Substitutions in an antibody Fv modelled against CzrA

The target was the HTH-type transcriptional repressor CzrA from Actinomycetes.

Target sequence: MTAARLTDEDAATYAGWFKALADPMRVRLLHLLAGELRPMTVGEITEHLPIGQSTVSHHLKTLAEVRFVLAERHGTSTRYEVNTACLDCFPAAVRAILGRP

Starting Fv (heavy chain H: and light chain L:, each numbered sequentially): VH: QITLKESGPTLVKPTQTLTLTCSFSGFSLSTSGMGVGWIRQPPGKALEWLALIFWNDSKAHTTSLKTRLTISKDTSKNQVVLTMTNMDPVDTATYYCARGIYSFPRLTTYYDIWGQGTTVTVSS VL: ELVLTQPPSVSAAPGQKVTISCSGSSSDGDLLGVSWYQQLPGTAPKLLIYDNSKRPSGIPDRFSGSKSGTSATLGITGLQTGDEADYYCGTEERSSRDWVFGGGTELTVL

A model of the two together, with the target as the first chain:
Amino acid sequence: MTAARLTDEDAATYAGWFKALADPMRVRLLHLLAGELRPMTVGEITEHLPIGQSTVSHHLKTLAEVRFVLAERHGTSTRYEVNTACLDCFPAAVRAILGRP
Amino acid sequence: QITLKESGPTLVKPTQTLTLTCSFSGFSLSTSGMGVGWIRQPPGKALEWLALIFWNDSKAHTTSLKTRLTISKDTSKNQVVLTMTNMDPVDTATYYCARGIYSFPRLTTYYDIWGQGTTVTVSS
Amino acid sequence: ELVLTQPPSVSAAPGQKVTISCSGSSSDGDLLGVSWYQQLPGTAPKLLIYDNSKRPSGIPDRFSGSKSGTSATLGITGLQTGDEADYYCGTEERSSRDWVFGGGTELTVL
Repeated sequence: MTAARLTDEDAATYAGWFKALADPMRVRLLHLLAGELRPMTVGEITEHLPIGQSTVSHHLKTLAEVRFVLAERHGTSTRYEVNTACLDCFPAAVRAILGRP
Repeated sequence: QITLKESGPTLVKPTQTLTLTCSFSGFSLSTSGMGVGWIRQPPGKALEWLALIFWNDSKAHTTSLKTRLTISKDTSKNQVVLTMTNMDPVDTATYYCARGIYSFPRLTTYYDIWGQGTTVTVSS
Repeated sequence: ELVLTQPPSVSAAPGQKVTISCSGSSSDGDLLGVSWYQQLPGTAPKLLIYDNSKRPSGIPDRFSGSKSGTSATLGITGLQTGDEADYYCGTEERSSRDWVFGGGTELTVL
């Protein structure tokens, strides 16, 4: 069986994913969102983390850039949730990097 | 062979609720990465994406119509249902269902197999 | 919110090459995975290109796709009269689940 070649574009994508989670607070933020059954506002998220609202917003932007978190407009507020379509992203990325798809 | 077919009324009156069913075969919505989307096309106009439902029951709806659209699935029957409330003559269009594939690693959806479409006219 | 802009029409002679552009306009940054669809008159759309540049089985290699930053391009070489159709690009917004088609491009083969 021939392993698929890792393209430069795919390598950049995977690197972006690992970089997005290379922060303990972003890991905790993602874990918080994954445990909720509903999308949360920045204010609601801030109540559960030991950081300020502006820092939460920055972390959400970082996670959204790689689509680990998705935004949903509700009137004048924005709510955030984990992208559950990507539950297997990291295992699949590791398999692709190791040539074991 | 993968196929999708749209069914439902071809004529509805303004204010009525439209219910369309996409019946498909050759794949299962229990399979990770699979979804079914709805797209419409008014006569002579561009394609307009409406909604998508994934294997894990994640849903998306176009923002401009979000309050009017409901999408659901019955995985055991290989069916997806779109409901659109408060129909108006501007909603006259051909409605398509299509299989959505969640792309790894781009993390976007593309629509690889389409139904033939069903034309819905909204008129008094 | 993402808007995908395509030229309304393009034309070229049989045997020639044509390109169709798809430009994103949003604060969301670079386009994600772009797909391209062909719609022949009176028919349902058909997928030509996915993940920016990949062809599904059965699509000839004279159809090609590329993406750079906020722009994507569909290329068609060896143009045939049977290629007369509407062509749509599509992708979804980076920060949401909203999916968007471009406005479509009518290709005429003269």

None of these binders was made or assayed; all structures and binding effects were predicted.

With H:R106Y in place, the binder was predicted to bind the target worse. H:Arg106, in CDR-H3, had formed salt bridges with target Glu9 and Asp10 and a hydrogen bond to Thr13. Tyrosine could not be placed reliably, but a neutral ring was presumably a poor replacement for a positive charge beside this acidic stretch of helix. The starting Fv remained the parent sequence.

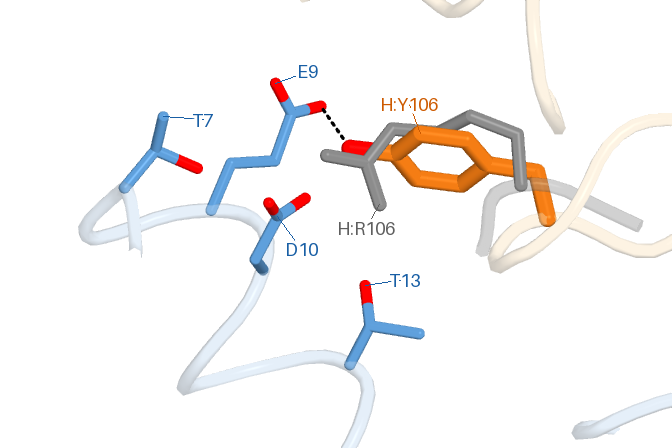
H:R106Y is shown near target Glu9, Asp10 and Thr13, with the old side chain gray, the new one orange and target residues blue. In every panel, a dashed line is a polar contact in that particular model; the description keeps to bonds found in a majority of the models.

In mutant H:L107F, predicted binding was greatly diminished. H:Leu107, also in CDR-H3, had nestled among target Trp17, Arg67, Cys86 and Cys89, with its backbone hydrogen-bonded to Arg67. The mutant's geometry was uncertain. Since phenylalanine is also hydrophobic, its larger, rigid ring was the likely difficulty.

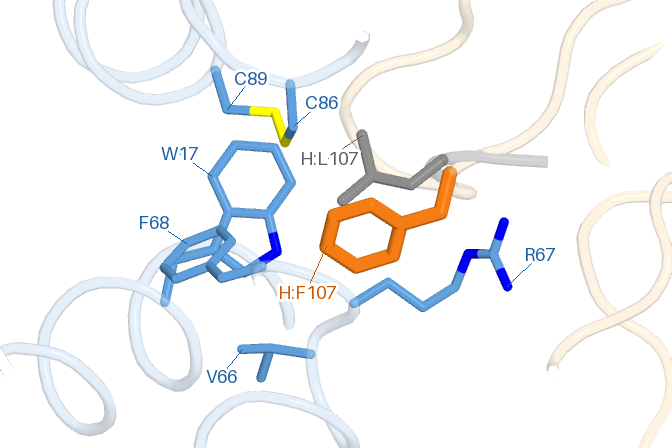
H:L107F is shown with target Trp17, Arg67, Cys86 and Cys89.

Versus the parent sequence, the L:R94S variant was modelled as the weaker binder. L:Arg94, in CDR-L3, had lain against target Glu65 and hydrogen-bonded to that residue's backbone, while its own backbone bonded to target Arg67. No dependable placement emerged for serine, which was probably too short to replace the Glu65 contacts.

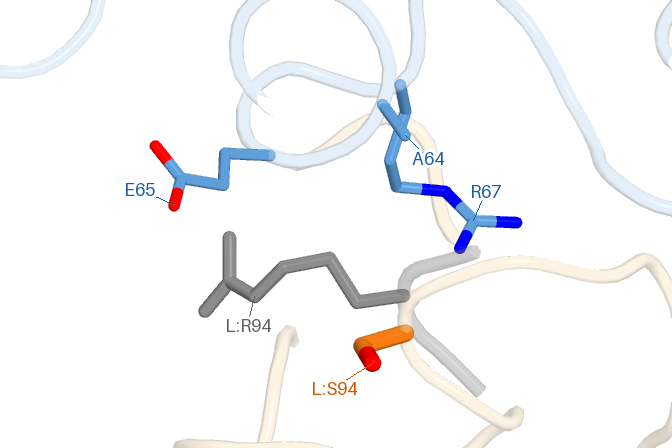
L:R94S is shown with target Ala64, Glu65 and Arg67.

The computation for H:F104Y gave weaker binding to the target. H:Phe104, in CDR-H3, had occupied a hydrophobic patch formed by target Tyr14, Trp17, Cys89, Ala92 and Ala93. The tyrosine's position was unresolved, but its hydroxyl may have been costly to bury in such nonpolar surroundings.

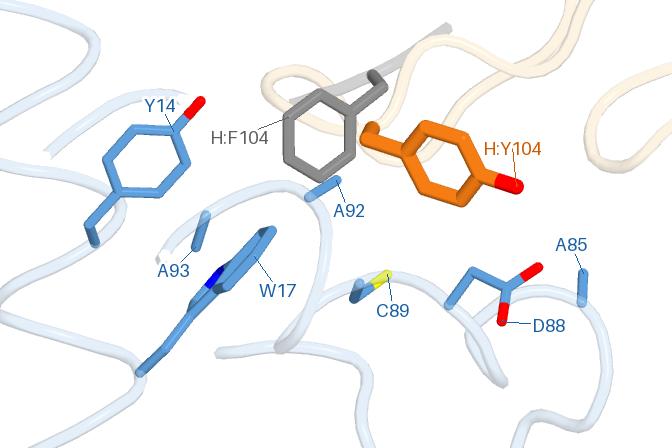
H:F104Y is shown with target Tyr14, Trp17, Cys89, Ala92 and Ala93.

When H:P105R was introduced, the binder was expected to bind far worse. H:Pro105 had rested against target Asp10, Tyr14 and Trp17. Arginine might have paired with Asp10, but there was no trustworthy structure to support that. The substitution plausibly removed both a compact packing surface and a restraint on the shape of CDR-H3.

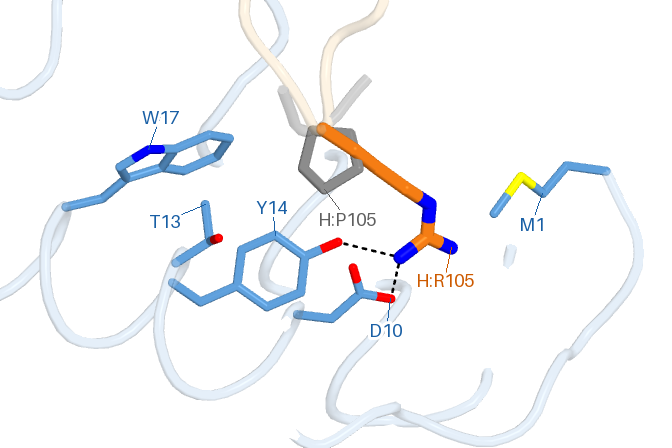
H:P105R is shown with target Asp10, Thr13, Tyr14 and Trp17.

In mutant H:L107E, predicted binding was roughly preserved. Glutamate kept leucine's packing against target Trp17 and Arg67, adding a hydrogen bond to the former and a salt bridge to the latter. It gave up the contacts with target Cys86 and Cys89 and the backbone bond to Arg67. Elsewhere, H:Ser32 and H:Phe104 gained contact with target Asp88, and H:Ser58 packed against Thr84. However, H:Phe104 lost target Tyr14 and Trp17, and H:Pro105 also lost Trp17. The polar gains appeared to balance the lost packing, and the substitution was not kept.

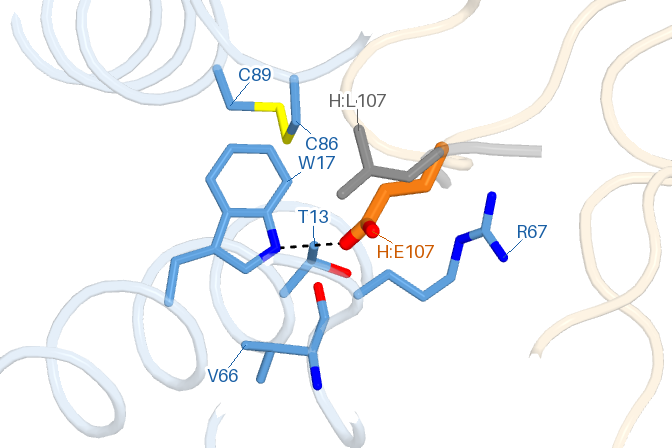
H:L107E is shown with target Trp17, Arg67, Cys86 and Cys89.

Against the parent sequence, the H:R106G variant was predicted to be much the weaker binder. Glycine had no side chain to replace arginine's bonds to target Glu9, Asp10 and Thr13. The loop's arrangement was uncertain, though added flexibility and lost packing could explain why glycine fared even worse than tyrosine.

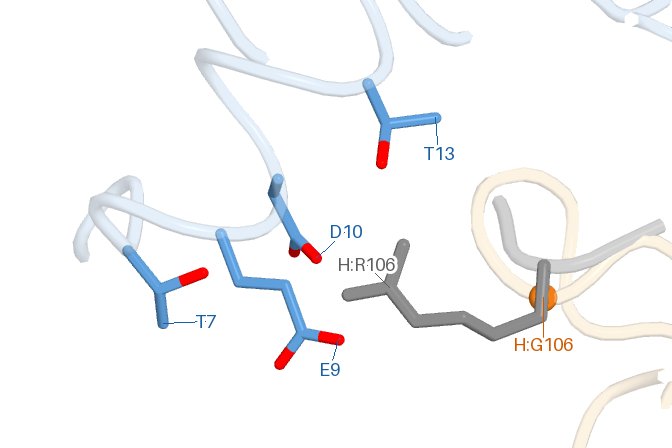
H:R106G is shown with target Glu9, Asp10 and Thr13.

Computed binding for H:F104W together with H:R106F was far weaker. Tryptophan enlarged the ring that had fitted the hydrophobic patch around target Cys89 and Ala92, while phenylalanine removed the charge facing Glu9 and Asp10. Neither could be positioned with confidence. The result agreed with the earlier losses at H:Arg106, but the share due to each substitution was unknown.

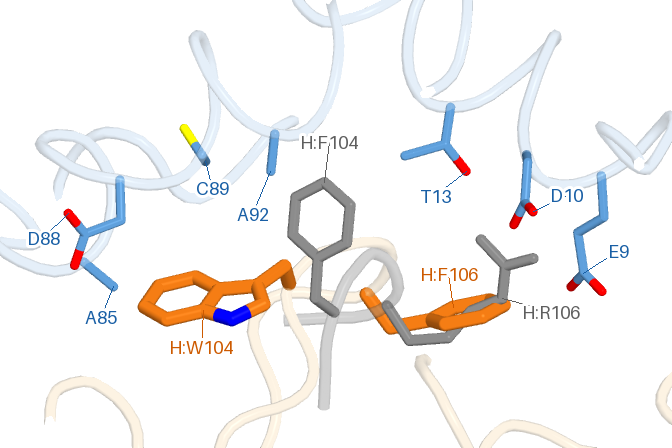
H:F104W and H:R106F are shown with target Glu9, Asp10, Thr13, Cys89 and Ala92.

With L:R94P, the binder was predicted to bind worse. Proline's own contacts could not be established, but it lacked the long hydrogen-bond donor that arginine had offered to target Glu65. Serine had done similarly, which pointed to the missing arginine more than to proline's rigidity.

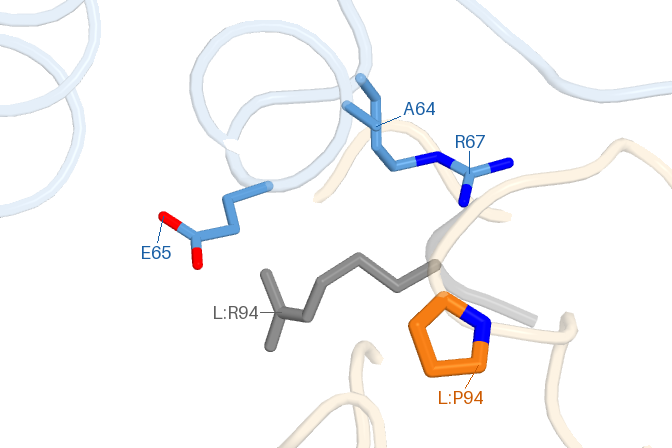
L:R94P is shown with target Ala64, Glu65 and Arg67.

Mutant H:F104V had diminished binding in the model, and its bound arrangement stayed unclear. Valine retained hydrophobic character but was probably too small to span from target Tyr14 and Trp17 to Ala92 and Ala93, as phenylalanine had. Together with the tyrosine result, this suggested that both size and a nonpolar ring edge mattered. The parent sequence was still the starting Fv.

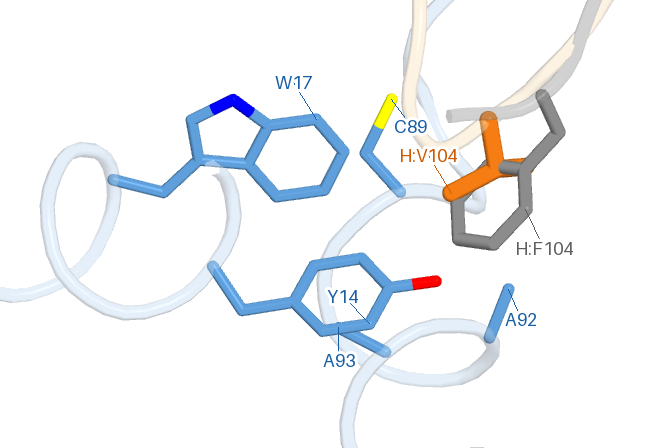
H:F104V is shown with target Tyr14, Trp17, Cys89, Ala92 and Ala93.

Versus the parent sequence, the H:S32K variant was predicted to be the stronger binder. H:Ser32, in CDR-H1, had made no consistent contact with the target. Lysine reached target Asp88, packing against it and forming a salt bridge. Its length and charge apparently added an interaction without sacrificing an existing one. H:S32K entered the parent sequence.

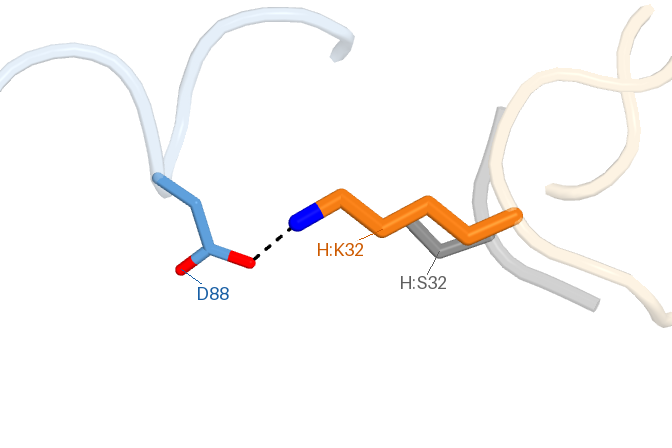
H:S32K is shown with target Asp88.

The computation for H:T108V gave tighter binding. Neither threonine nor valine at this CDR-H3 position touched the target persistently, and L:Glu92 lost its packing against target Arg67, so the contacts did not explain the gain. Exchanging a hydroxyl for a methyl group might have helped the loop pack within the Fv. The substitution was carried forward alongside H:S32K.

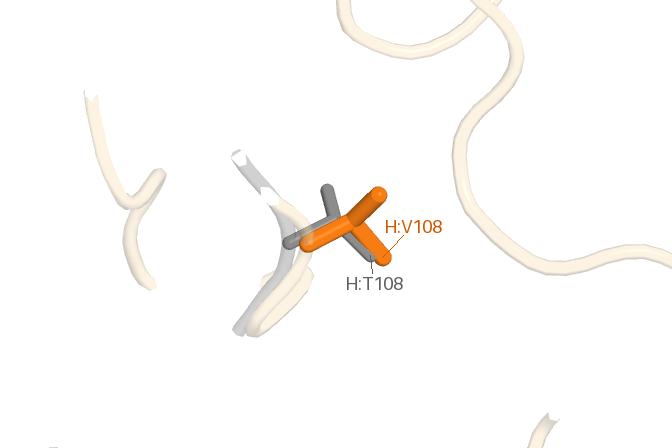
H:T108V is shown, with no target residue near enough to be drawn.

When L:G29S and L:N52Q were made together, the binder was expected to bind better. In CDR-L1, L:Gly29 had had no stable target contact, whereas serine grazed target Glu65. In CDR-L2, L:Asn52 had only brushed target Glu9 in this parent sequence, and glutamine, one methylene longer, hydrogen-bonded to it. L:Arg94 also gained a salt bridge with target Glu65. These polar contacts may have supplied the improvement, but neither substitution was examined alone. Both joined the parent sequence.

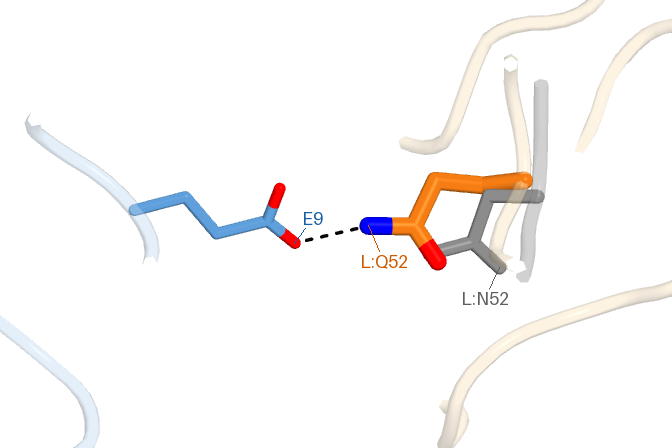
L:N52Q is shown with target Glu9.

In the mutant combining H:L107Q and L:R97N, predicted binding was diminished. Glutamine retained most of leucine's contacts and added a hydrogen bond to the backbone of target Val66, but lost Cys89. L:Arg97, in CDR-L3, had packed against target Leu70 and hydrogen-bonded to Asn83, and the shorter asparagine scarcely reached either. CDR-H2 contacts also rearranged around target Thr84 and Ala85, and the framework residue H:Lys66 lost its packing against target Glu72. This mutant alone could not separate the two effects, and neither substitution was kept.

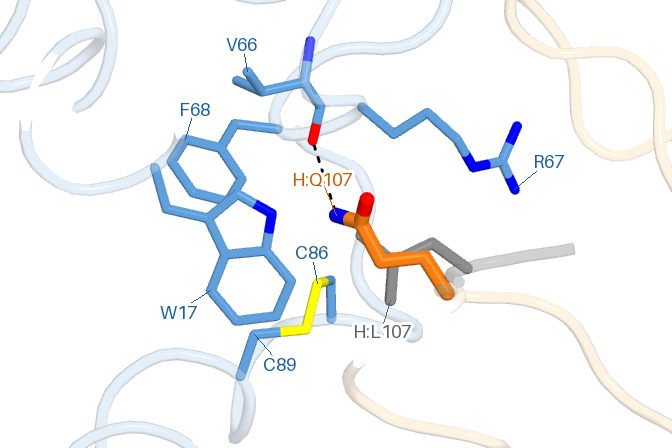
H:L107Q is shown with target Trp17, Val66, Arg67, Cys86 and Cys89.

Relative to the parent sequence, the variant with only L:R97N was modelled as the weaker binder. Asparagine formed a hydrogen bond to target Arg67 in place of arginine's contacts with Leu70 and Asn83, and H:Lys66 again lost its packing against target Glu72. The new bond seemingly did not compensate for the shorter reach. L:R97N was thus sufficient for a loss, which left the effect of H:L107Q undetermined. The parent sequence was retained.

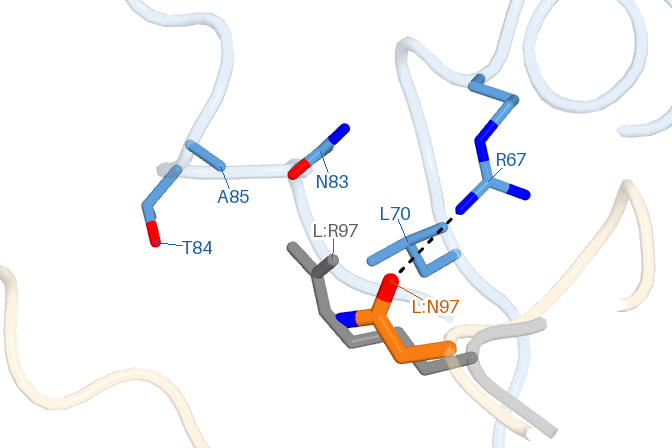
L:R97N is shown with target Arg67, Leu70 and Asn83.

The best design overall carried H:S32K, H:T108V, L:G29S and L:N52Q. It was predicted to bind far better than the starting Fv, and its interface was modelled with moderate confidence.

Final sequence: VH: QITLKESGPTLVKPTQTLTLTCSFSGFSLSTKGMGVGWIRQPPGKALEWLALIFWNDSKAHTTSLKTRLTISKDTSKNQVVLTMTNMDPVDTATYYCARGIYSFPRLVTYYDIWGQGTTVTVSS VL: ELVLTQPPSVSAAPGQKVTISCSGSSSDSDLLGVSWYQQLPGTAPKLLIYDQSKRPSGIPDRFSGSKSGTSATLGITGLQTGDEADYYCGTEERSSRDWVFGGGTELTVL

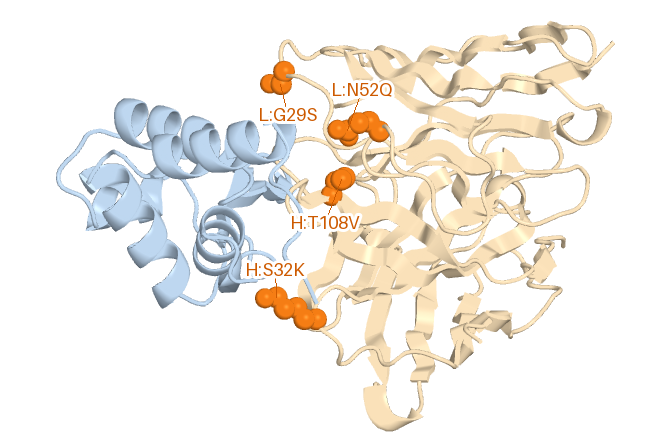
The final complex is shown with the target pale blue, the binder pale orange and side chains that differ from the start as orange spheres.

The predictions favored keeping the CDR-H3 core intact: a nonpolar phenyl ring at H:Phe104 and a compact proline at H:Pro105 against target Tyr14 and Trp17, followed by a long, positive side chain at H:Arg106 for target Glu9 and Asp10. At H:Leu107, a medium-sized, nonaromatic residue suited the space by target Trp17 and Arg67, with glutamate about as good as leucine. In CDR-L3, they favored L:Arg94 for target Glu65 and L:Arg97 for target Leu70 and Asn83.

The predicted gains came from positions that had little or no target contact in the parent sequence. These were H:Lys32 reaching target Asp88, the nonpolar H:Val108 for reasons that remained unclear, and the polar pair L:Ser29 and L:Gln52 near target Glu65 and Glu9. The predictions argued against removing the interface arginines, shrinking H:Phe104 or giving it a hydroxyl, replacing H:Pro105 with arginine, and exchanging H:Leu107 for a bulky aromatic ring.